# Mutating a minibinder against a Chloroflexota tetratricopeptide repeat protein

The target is a tetratricopeptide repeat protein from Chloroflexota.

Target sequence: MMDISQLKQTADSAYHKKNYLKAAALYQQAAHQYEQENLPVEAAEMKNNASVAFLQANQPKNAYEIIQNTDSLFVELGLLDKQGLTLGNQAAALEALGKTDEALEKYISASEILKSTGSKDNRAYVLKRISAIQIKKGQQVEALGSMGAALDNAEKLSGREKLLKKLTDMVFNLIQRG

Starting binder: MKRHDRRTPSVSIDHYDDDDDDDDVIEIIIRLVEILAESGDPEDFFELIQALLMPIAEMLNNFVDDNEKQMPIFR

Here is the predicted structure of the unmutated complex.
């Protein structure tokens, strides 16, 4: 029987080797052992990791089911950075399930928390997902705003992202002039 | 106008969508917006902005669709 440290390390290795179903199973096992040891924060972190692994394995129902209640613990304990990440992953699972309005609400909440904690790259990811949903809803002006904010938060921009940032900044300046 | 679609005779050009072609379209739109901003006419701004909203939305949609990413795992 692996101890929890070995279990988590094996799960991380499987995840990085893209063996996502194995990683998800090992993260769930680690979460279970943390619960038995009355370490609920650590258990919630492993549930988050299992959810990400399930999403990568294209199993969004499993991803949502394991993570759907983990944010309440982080709220109770005031662990804002973990709350923001968990809300973002709940939203990603909801989006993959096609529950677009619920996903949007969760992404917006995640973005606000990640702003308050200074988690810029994670917030940039969330804002890009918000923009994508807004495009699907026909909200082009809002989507431009969300993408511009995402690119403002990104720690490093690709060549295409630099062009997109220039474009979004220019369009907003023109809108403000009018 | 400069075109960088490095034609390969054995490959379909109409579907050969590499990053250079997308970047060229973005640069063209940027240049059009710059020219309009230099004109200073507010009525031209409103018409251009409305004409550009759909192409810009399509570029954002393609960018997001091409970038499947997940939030990080906890370490």
């Amino acid at each position: 029987m692996m101890d929890i440290s070995q279990l988590k390390q094996t799960a991380d290795s499987a995840y990085h080797k893209k063996n996502y179903l194995k990683a998800a199973a090992l993260y769930q096992q680690a979460a279970h052992q943390y619960e038995q040891e009355n370490l609920p924060v650590e258990a919630a972190e492993m549930k988050n990791n299992a959810s990400v692994a399930f999403l990568q394995a294209n199993q969004p129902k499993n991803a949502y089911e394991i993570i759907q209640n983990t944010d309440s613990l982080f709220v109770e304990l005031g662990l804002l950075d973990k709350q923001g990440l968990t809300l973002g992953n709940q939203a990603a699972a909801l989006e993959a399930l096609g529950k677009t309005d619920e996903a949007l609400e969760k992404y917006i909440s995640a973005s606000e928390i990640l702003k308050s904690t200074g988690s810029k790259d994670n917030r940039a990811y969330v804002l890009k997902r918000i923009s994508a949903i807004q495009i699907k809803k026909g909200q082009q002006v809002e989507a431009l705003g969300s993408m511009g904010a995402a690119l403002d938060n990104a720690e490093k921009l690709s060549g295409r992202e630099k062009l997109l940032k220039k474009l979004t900044d220019m369009v907003f300046n023109l809108i403000q002039r009018g | 106008m400069k075109r960088h679609d490095r034609r390969t005779p054995s490959v379909s050009i109409d579907h050969y969508d590499d990053d250079d072609d997308d970047d060229d379209v973005i640069e063209i739109i940027i240049r059009l917006v710059e020219i309009l901003a230099e004109s200073g006419d507010p009525e031209d701004f409103f018409e251009l902005i409305q004409a550009l909203l759909m192409p810009i939305a399509e570029m954002l949609n393609n960018f997001v669709d091409d970038n499947e990413k997940q939030m990080p795992i906890f370490r």

All structures and binding effects described here are computed, not measured.

## D65E/F74L

What does D65E/F74L do to the starting binder? It is predicted to be helpful, and this candidate becomes the template, the design that further mutations build on. In the binder's tail, Leu74 keeps phenylalanine's packing against the target's Glu45, Asn48 and Leu85 and its backbone hydrogen bond to Asn49, giving up only Lys82. Position 65, in the second helix, has no steady contact either way, while binder Val64 newly touches the target's Arg129. Neither mutation can be credited alone.

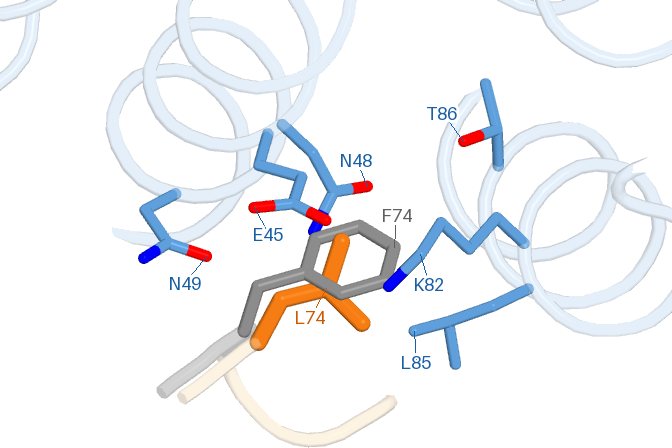
F74L beside the target's Glu45, Asn48, Asn49 and Leu85, with the old side chain gray, the new one orange and target residues blue. Only one of the repeated predictions is pictured each time, with dashes for its possible hydrogen bonds; some don't hold up in repeat predictions, and the text doesn't count them.

## L60H/L74K

How does L60H/L74K fare? It is predicted to destabilize the complex greatly, and no reliable pose emerges. The template's Leu60, in the second helix, rests on the target's Leu144 and Met147, while its Leu74 meets Leu85. A polar ring or a charge may fit poorly at these partly greasy sites.

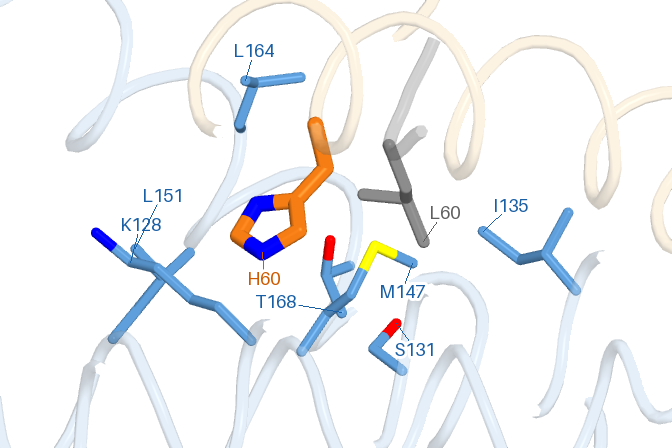
L60H near the target's Met147, Leu164 and Thr168.

## D19E/R75M

Does D19E/R75M make a difference? It is predicted to be harmless but no improvement, so the template stays. In the first helix, Glu19 loses aspartate's salt bridge to the target's Arg160 but keeps the backbone hydrogen bond. Arg75 bonded to the target's His16, whereas Met75 lies against the target's Glu45, Phe74 and Leu85, in the site binder Leu74 used. The tail seems to shift, trading contacts for no net gain.

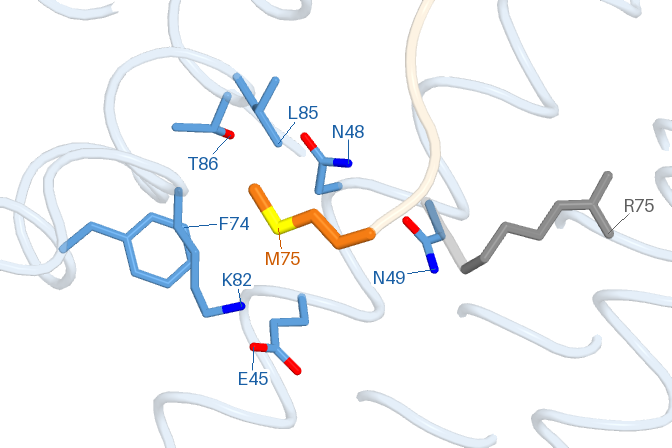
R75M among the target's Glu45, Phe74 and Leu85, with the template overlaid on the candidate's pose.

## E34P/M71L/L74D

What comes of E34P/M71L/L74D? This candidate is expected to be a weaker binder, and its placement is uncertain. The template's Glu34 forms a salt bridge with the target's Lys166, which proline cannot make, and proline may also disturb the first helix. In the tail, branched leucine may fit less well than Met71 among the target's Leu85, Asn89 and Tyr125. Asp74 could be repelled by the target's Glu45.

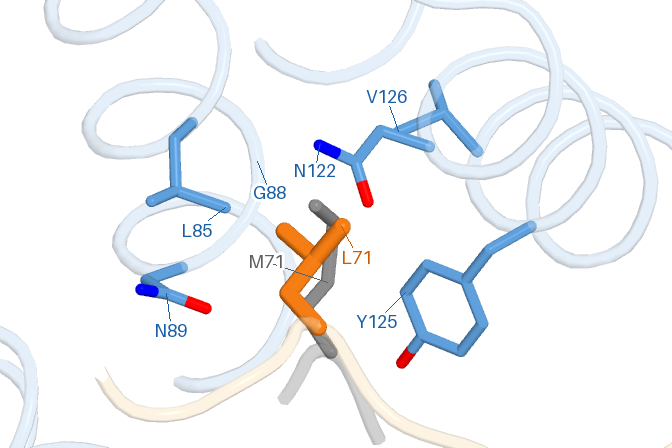
M71L beside the target's Leu85, Asn89 and Tyr125.

## D19N/V64P

And D19N/V64P? The pair is computed to be highly unfavorable, with no dependable pose. Asn19 removes the charge that pairs with the target's Arg160. Proline is the likelier problem, since it could bend the second helix where Val64 meets the target's Lys128, Arg129 and Ala132.

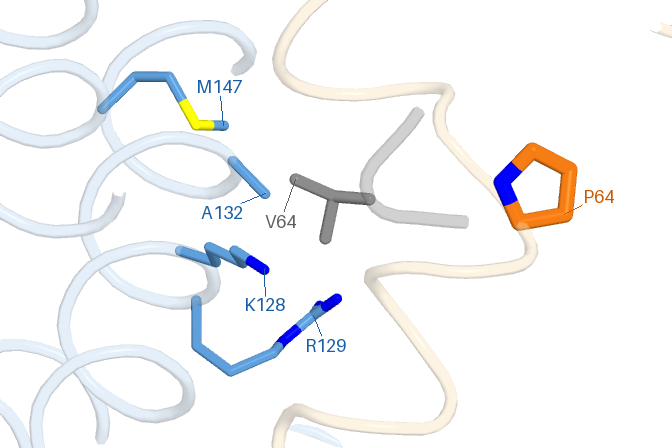
V64P overlaid on the template's pose, near the target's Lys128, Arg129 and Ala132.

## E27Y/Q70N

How does the complex respond to E27Y/Q70N? The mutations are predicted to destabilize it, leaving the pose unresolved. In the template, first-helix Glu27 touches the target's Leu163, and tail residue Gln70 hydrogen-bonds to the target's Tyr15 and lies against Gln56. Asparagine may be too short for that bond, or tyrosine too bulky at 27.

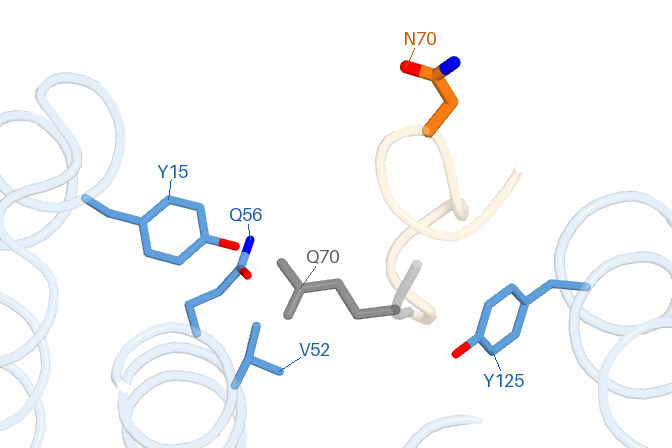
Q70N overlaid on the template's pose, near the target's Tyr15 and Gln56.

## D22Q/A57V

What is the effect of D22Q/A57V? It is computed to be about neutral, and the template is kept. Gln22, in the first helix, exchanges a salt bridge with the target's Arg160 for a hydrogen bond and packing. Val57, in the second, touches the target's Ile135 just as alanine did. Small gains and losses elsewhere may cancel.

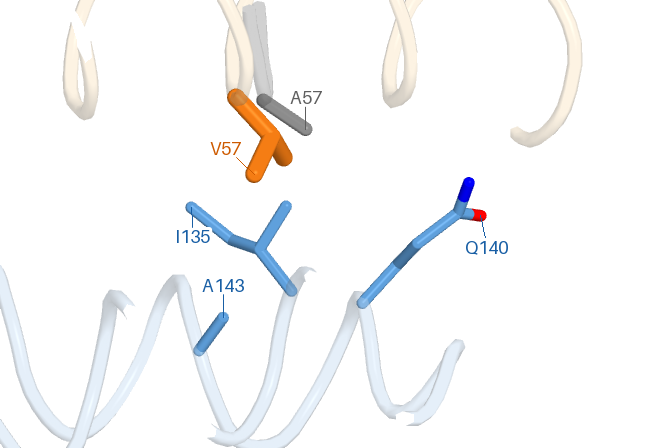
A57V beside the target's Ile135 and Gln140.

## L60N/N61Y/V64I

Where does L60N/N61Y/V64I lead? The candidate is expected to be a much stronger binder and becomes the template. All three mutations lie in the second helix. Asn60 gives up the target's Leu144, keeps Met147 and adds a hydrogen bond to Thr168. Tyr61 spreads over the target's Ala132, Ile135 and Lys136, where asparagine met only Ile135. Ile64 trades the target's Arg129 for Met147. Broader packing and a well-placed polar group plausibly explain the gain, though their shares are unknown.

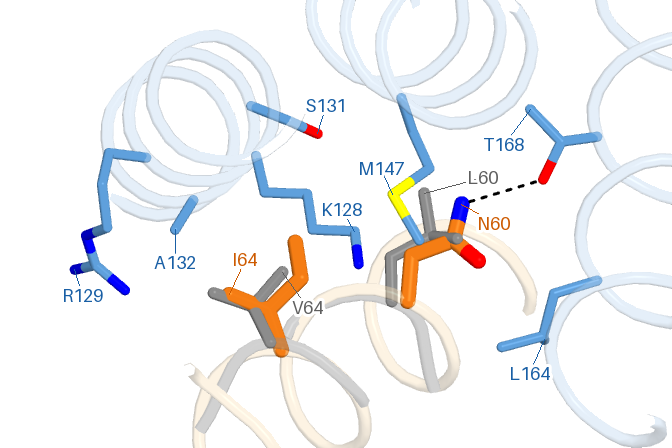
L60N/V64I among the target's Lys128, Ala132, Met147 and Thr168.

## D19K/I73L

Does D19K/I73L matter? It is predicted to be harmless, with no real benefit, and is not adopted. Lys19 loses both the salt bridge and the backbone bond to the target's Arg160, suggesting that this pairing is dispensable. In the tail, Leu73 covers the target's Tyr15, Asn49 and Val52 as isoleucine did. A new salt bridge from binder Glu68 to the target's Lys128 may compensate, although it puts Glu68 near the target's negative Glu161.

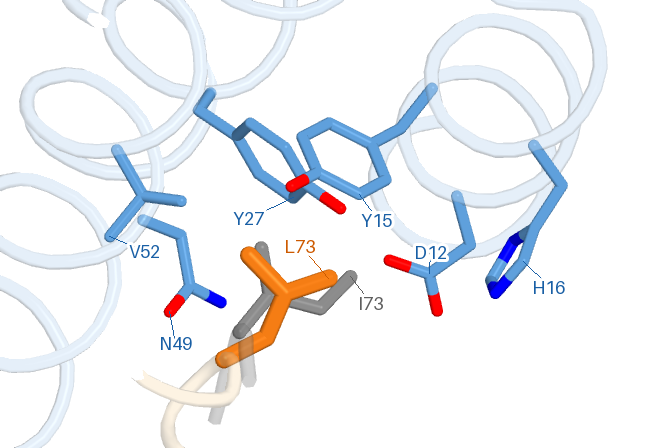
I73L against the target's Tyr15, Asn49 and Val52.

## D5E/L53I/I56L

What about D5E/L53I/I56L? It is predicted to stabilize the complex and is carried forward as the template. In the second helix, Ile53 keeps the target's Gln140, Val141 and Ile175 but releases Leu144. Leu56 retains the target's Leu144, Leu167 and Val171 and adds Thr168, while binder Leu52 now reaches Val171 too. Position 5, in a loop, has no lasting contact before or after, so a closer hydrophobic fit is the likelier cause.

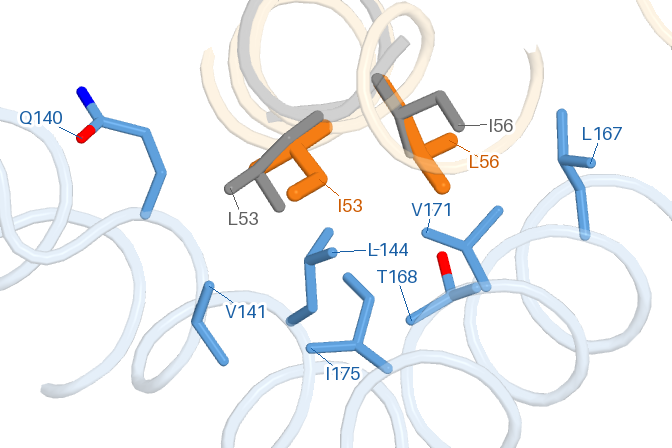
L53I/I56L facing the target's Val141, Leu144, Thr168 and Val171.

## R6A/F63H/M71D

How does R6A/F63H/M71D compare? It is predicted to be very harmful and yields no trustworthy pose. Binder Arg6, in a loop, has no steady partner to lose. Phe63, in the second helix, packs against the target's Arg160, Glu161 and Leu164, and histidine is smaller and more polar. Asp71 puts a charge where methionine nestled among the target's Leu85, Tyr125 and Val126, which is probably costly.

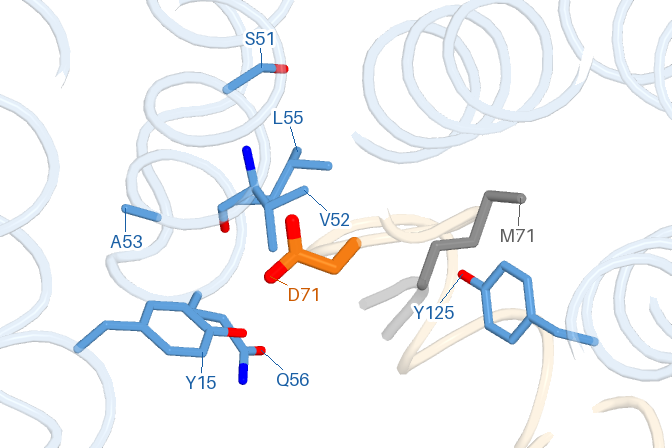
M71D overlaid on the template's pose, near the target's Tyr15, Val52 and Tyr125.

## D22E/F63H/E68R

What happens with D22E/F63H/E68R? A far weaker binder is expected, with no settled placement. Glu22 preserves the charge that pairs with the target's Arg160, while Arg68 reverses that of a loop residue resting on the target's Tyr125. The recurrence of His63 suggests that losing phenylalanine's packing matters.

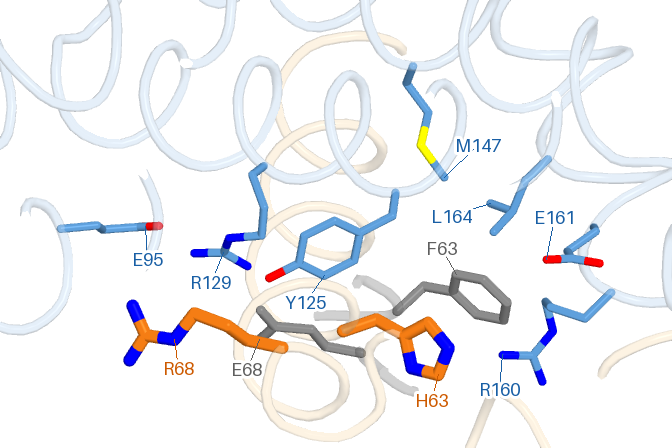
F63H/E68R overlaid on the template's pose, near the target's Tyr125, Arg129, Glu161 and Leu164.

## I29W/V33Y/Y61F

What does I29W/V33Y/Y61F bring? It is computed to be strongly unfavorable. In the first helix, Trp29 still meets the target's Leu167, and Tyr33 keeps Met170 and adds Leu174. Phe61 retains all of tyrosine's partners. The contacts do not explain the drop, though the two large new rings may crowd the binder's helices.

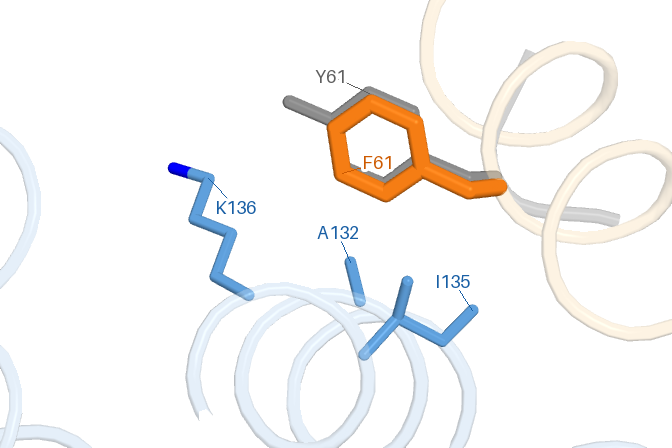
Y61F against the target's Ala132, Ile135 and Lys136.

## I49M/I64M

How does I49M/I64M turn out? These second-helix mutations are predicted to destabilize the complex sharply. Met49 still touches the target's Val171 and Leu174, and Met64 still touches its Lys128, Ala132 and Met147. Unchanged partners offer no explanation, but flexible methionine may fill these sites less snugly than isoleucine.

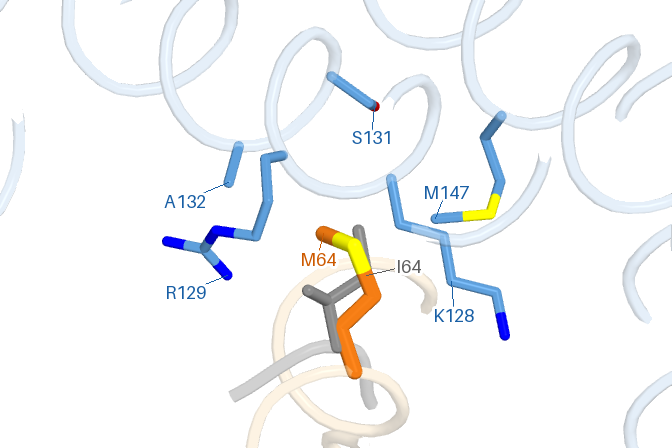
I64M among the target's Lys128, Ala132 and Met147.

## K2E/F63H

What follows from K2E/F63H? The pair is predicted to be severely harmful, and the pose cannot be fixed with confidence. Binder Lys2 sits in a loop with no stable target contact. That points to His63, and the likely loss of hydrophobic packing on the target's Leu164, as the main cause.

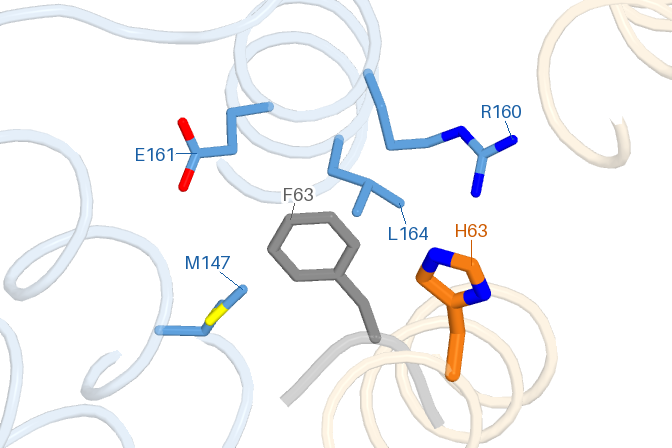
F63H overlaid on the template's pose, near the target's Arg160, Glu161 and Leu164.

## The final design

The best design carries D5E/L53I/I56L/L60N/N61Y/V64I/D65E/F74L. It is expected to be a much stronger binder than the start, and its interface is modelled with confidence.

Final binder: MKRHERRTPSVSIDHYDDDDDDDDVIEIIIRLVEILAESGDPEDFFELIQALIMPLAEMNYNFIEDNEKQMPILR

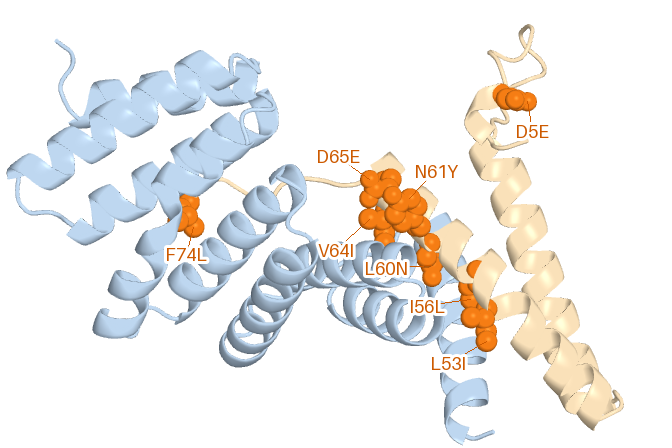
The final complex, with the target pale blue, the binder pale orange and mutated side chains as orange spheres.

## What this target wants

The predictions favor aliphatic binder residues along the target's hydrophobic face, from Val141 and Leu144 to Leu163 through Ile175. These are Ile26, Ile29, Ile30 and Val33 in the first helix, and Ile49, Leu52, Ile53 and Leu56 in the second. Further along, they favor Phe63 and the combination of hydrogen-bonding Asn60, aromatic Tyr61 and branched Ile64. In the tail, Met71, isoleucine or leucine at 73, and Leu74 cover a second patch around the target's Val52, Leu85 and Tyr125.

Acidic binder residues pair with the target's positive charges: Asp19, Asp22 and Asp23 with Arg160, Glu34 with Lys166, and Glu65 with Arg129. The charge at 19 or 22 appears individually expendable.

The predictions argue most clearly against histidine at 63. With less certainty, because the mutations came in groups, they also disfavor helix prolines, charges at 71 or 74, large rings at 29 and 33, and methionines at 49 and 64.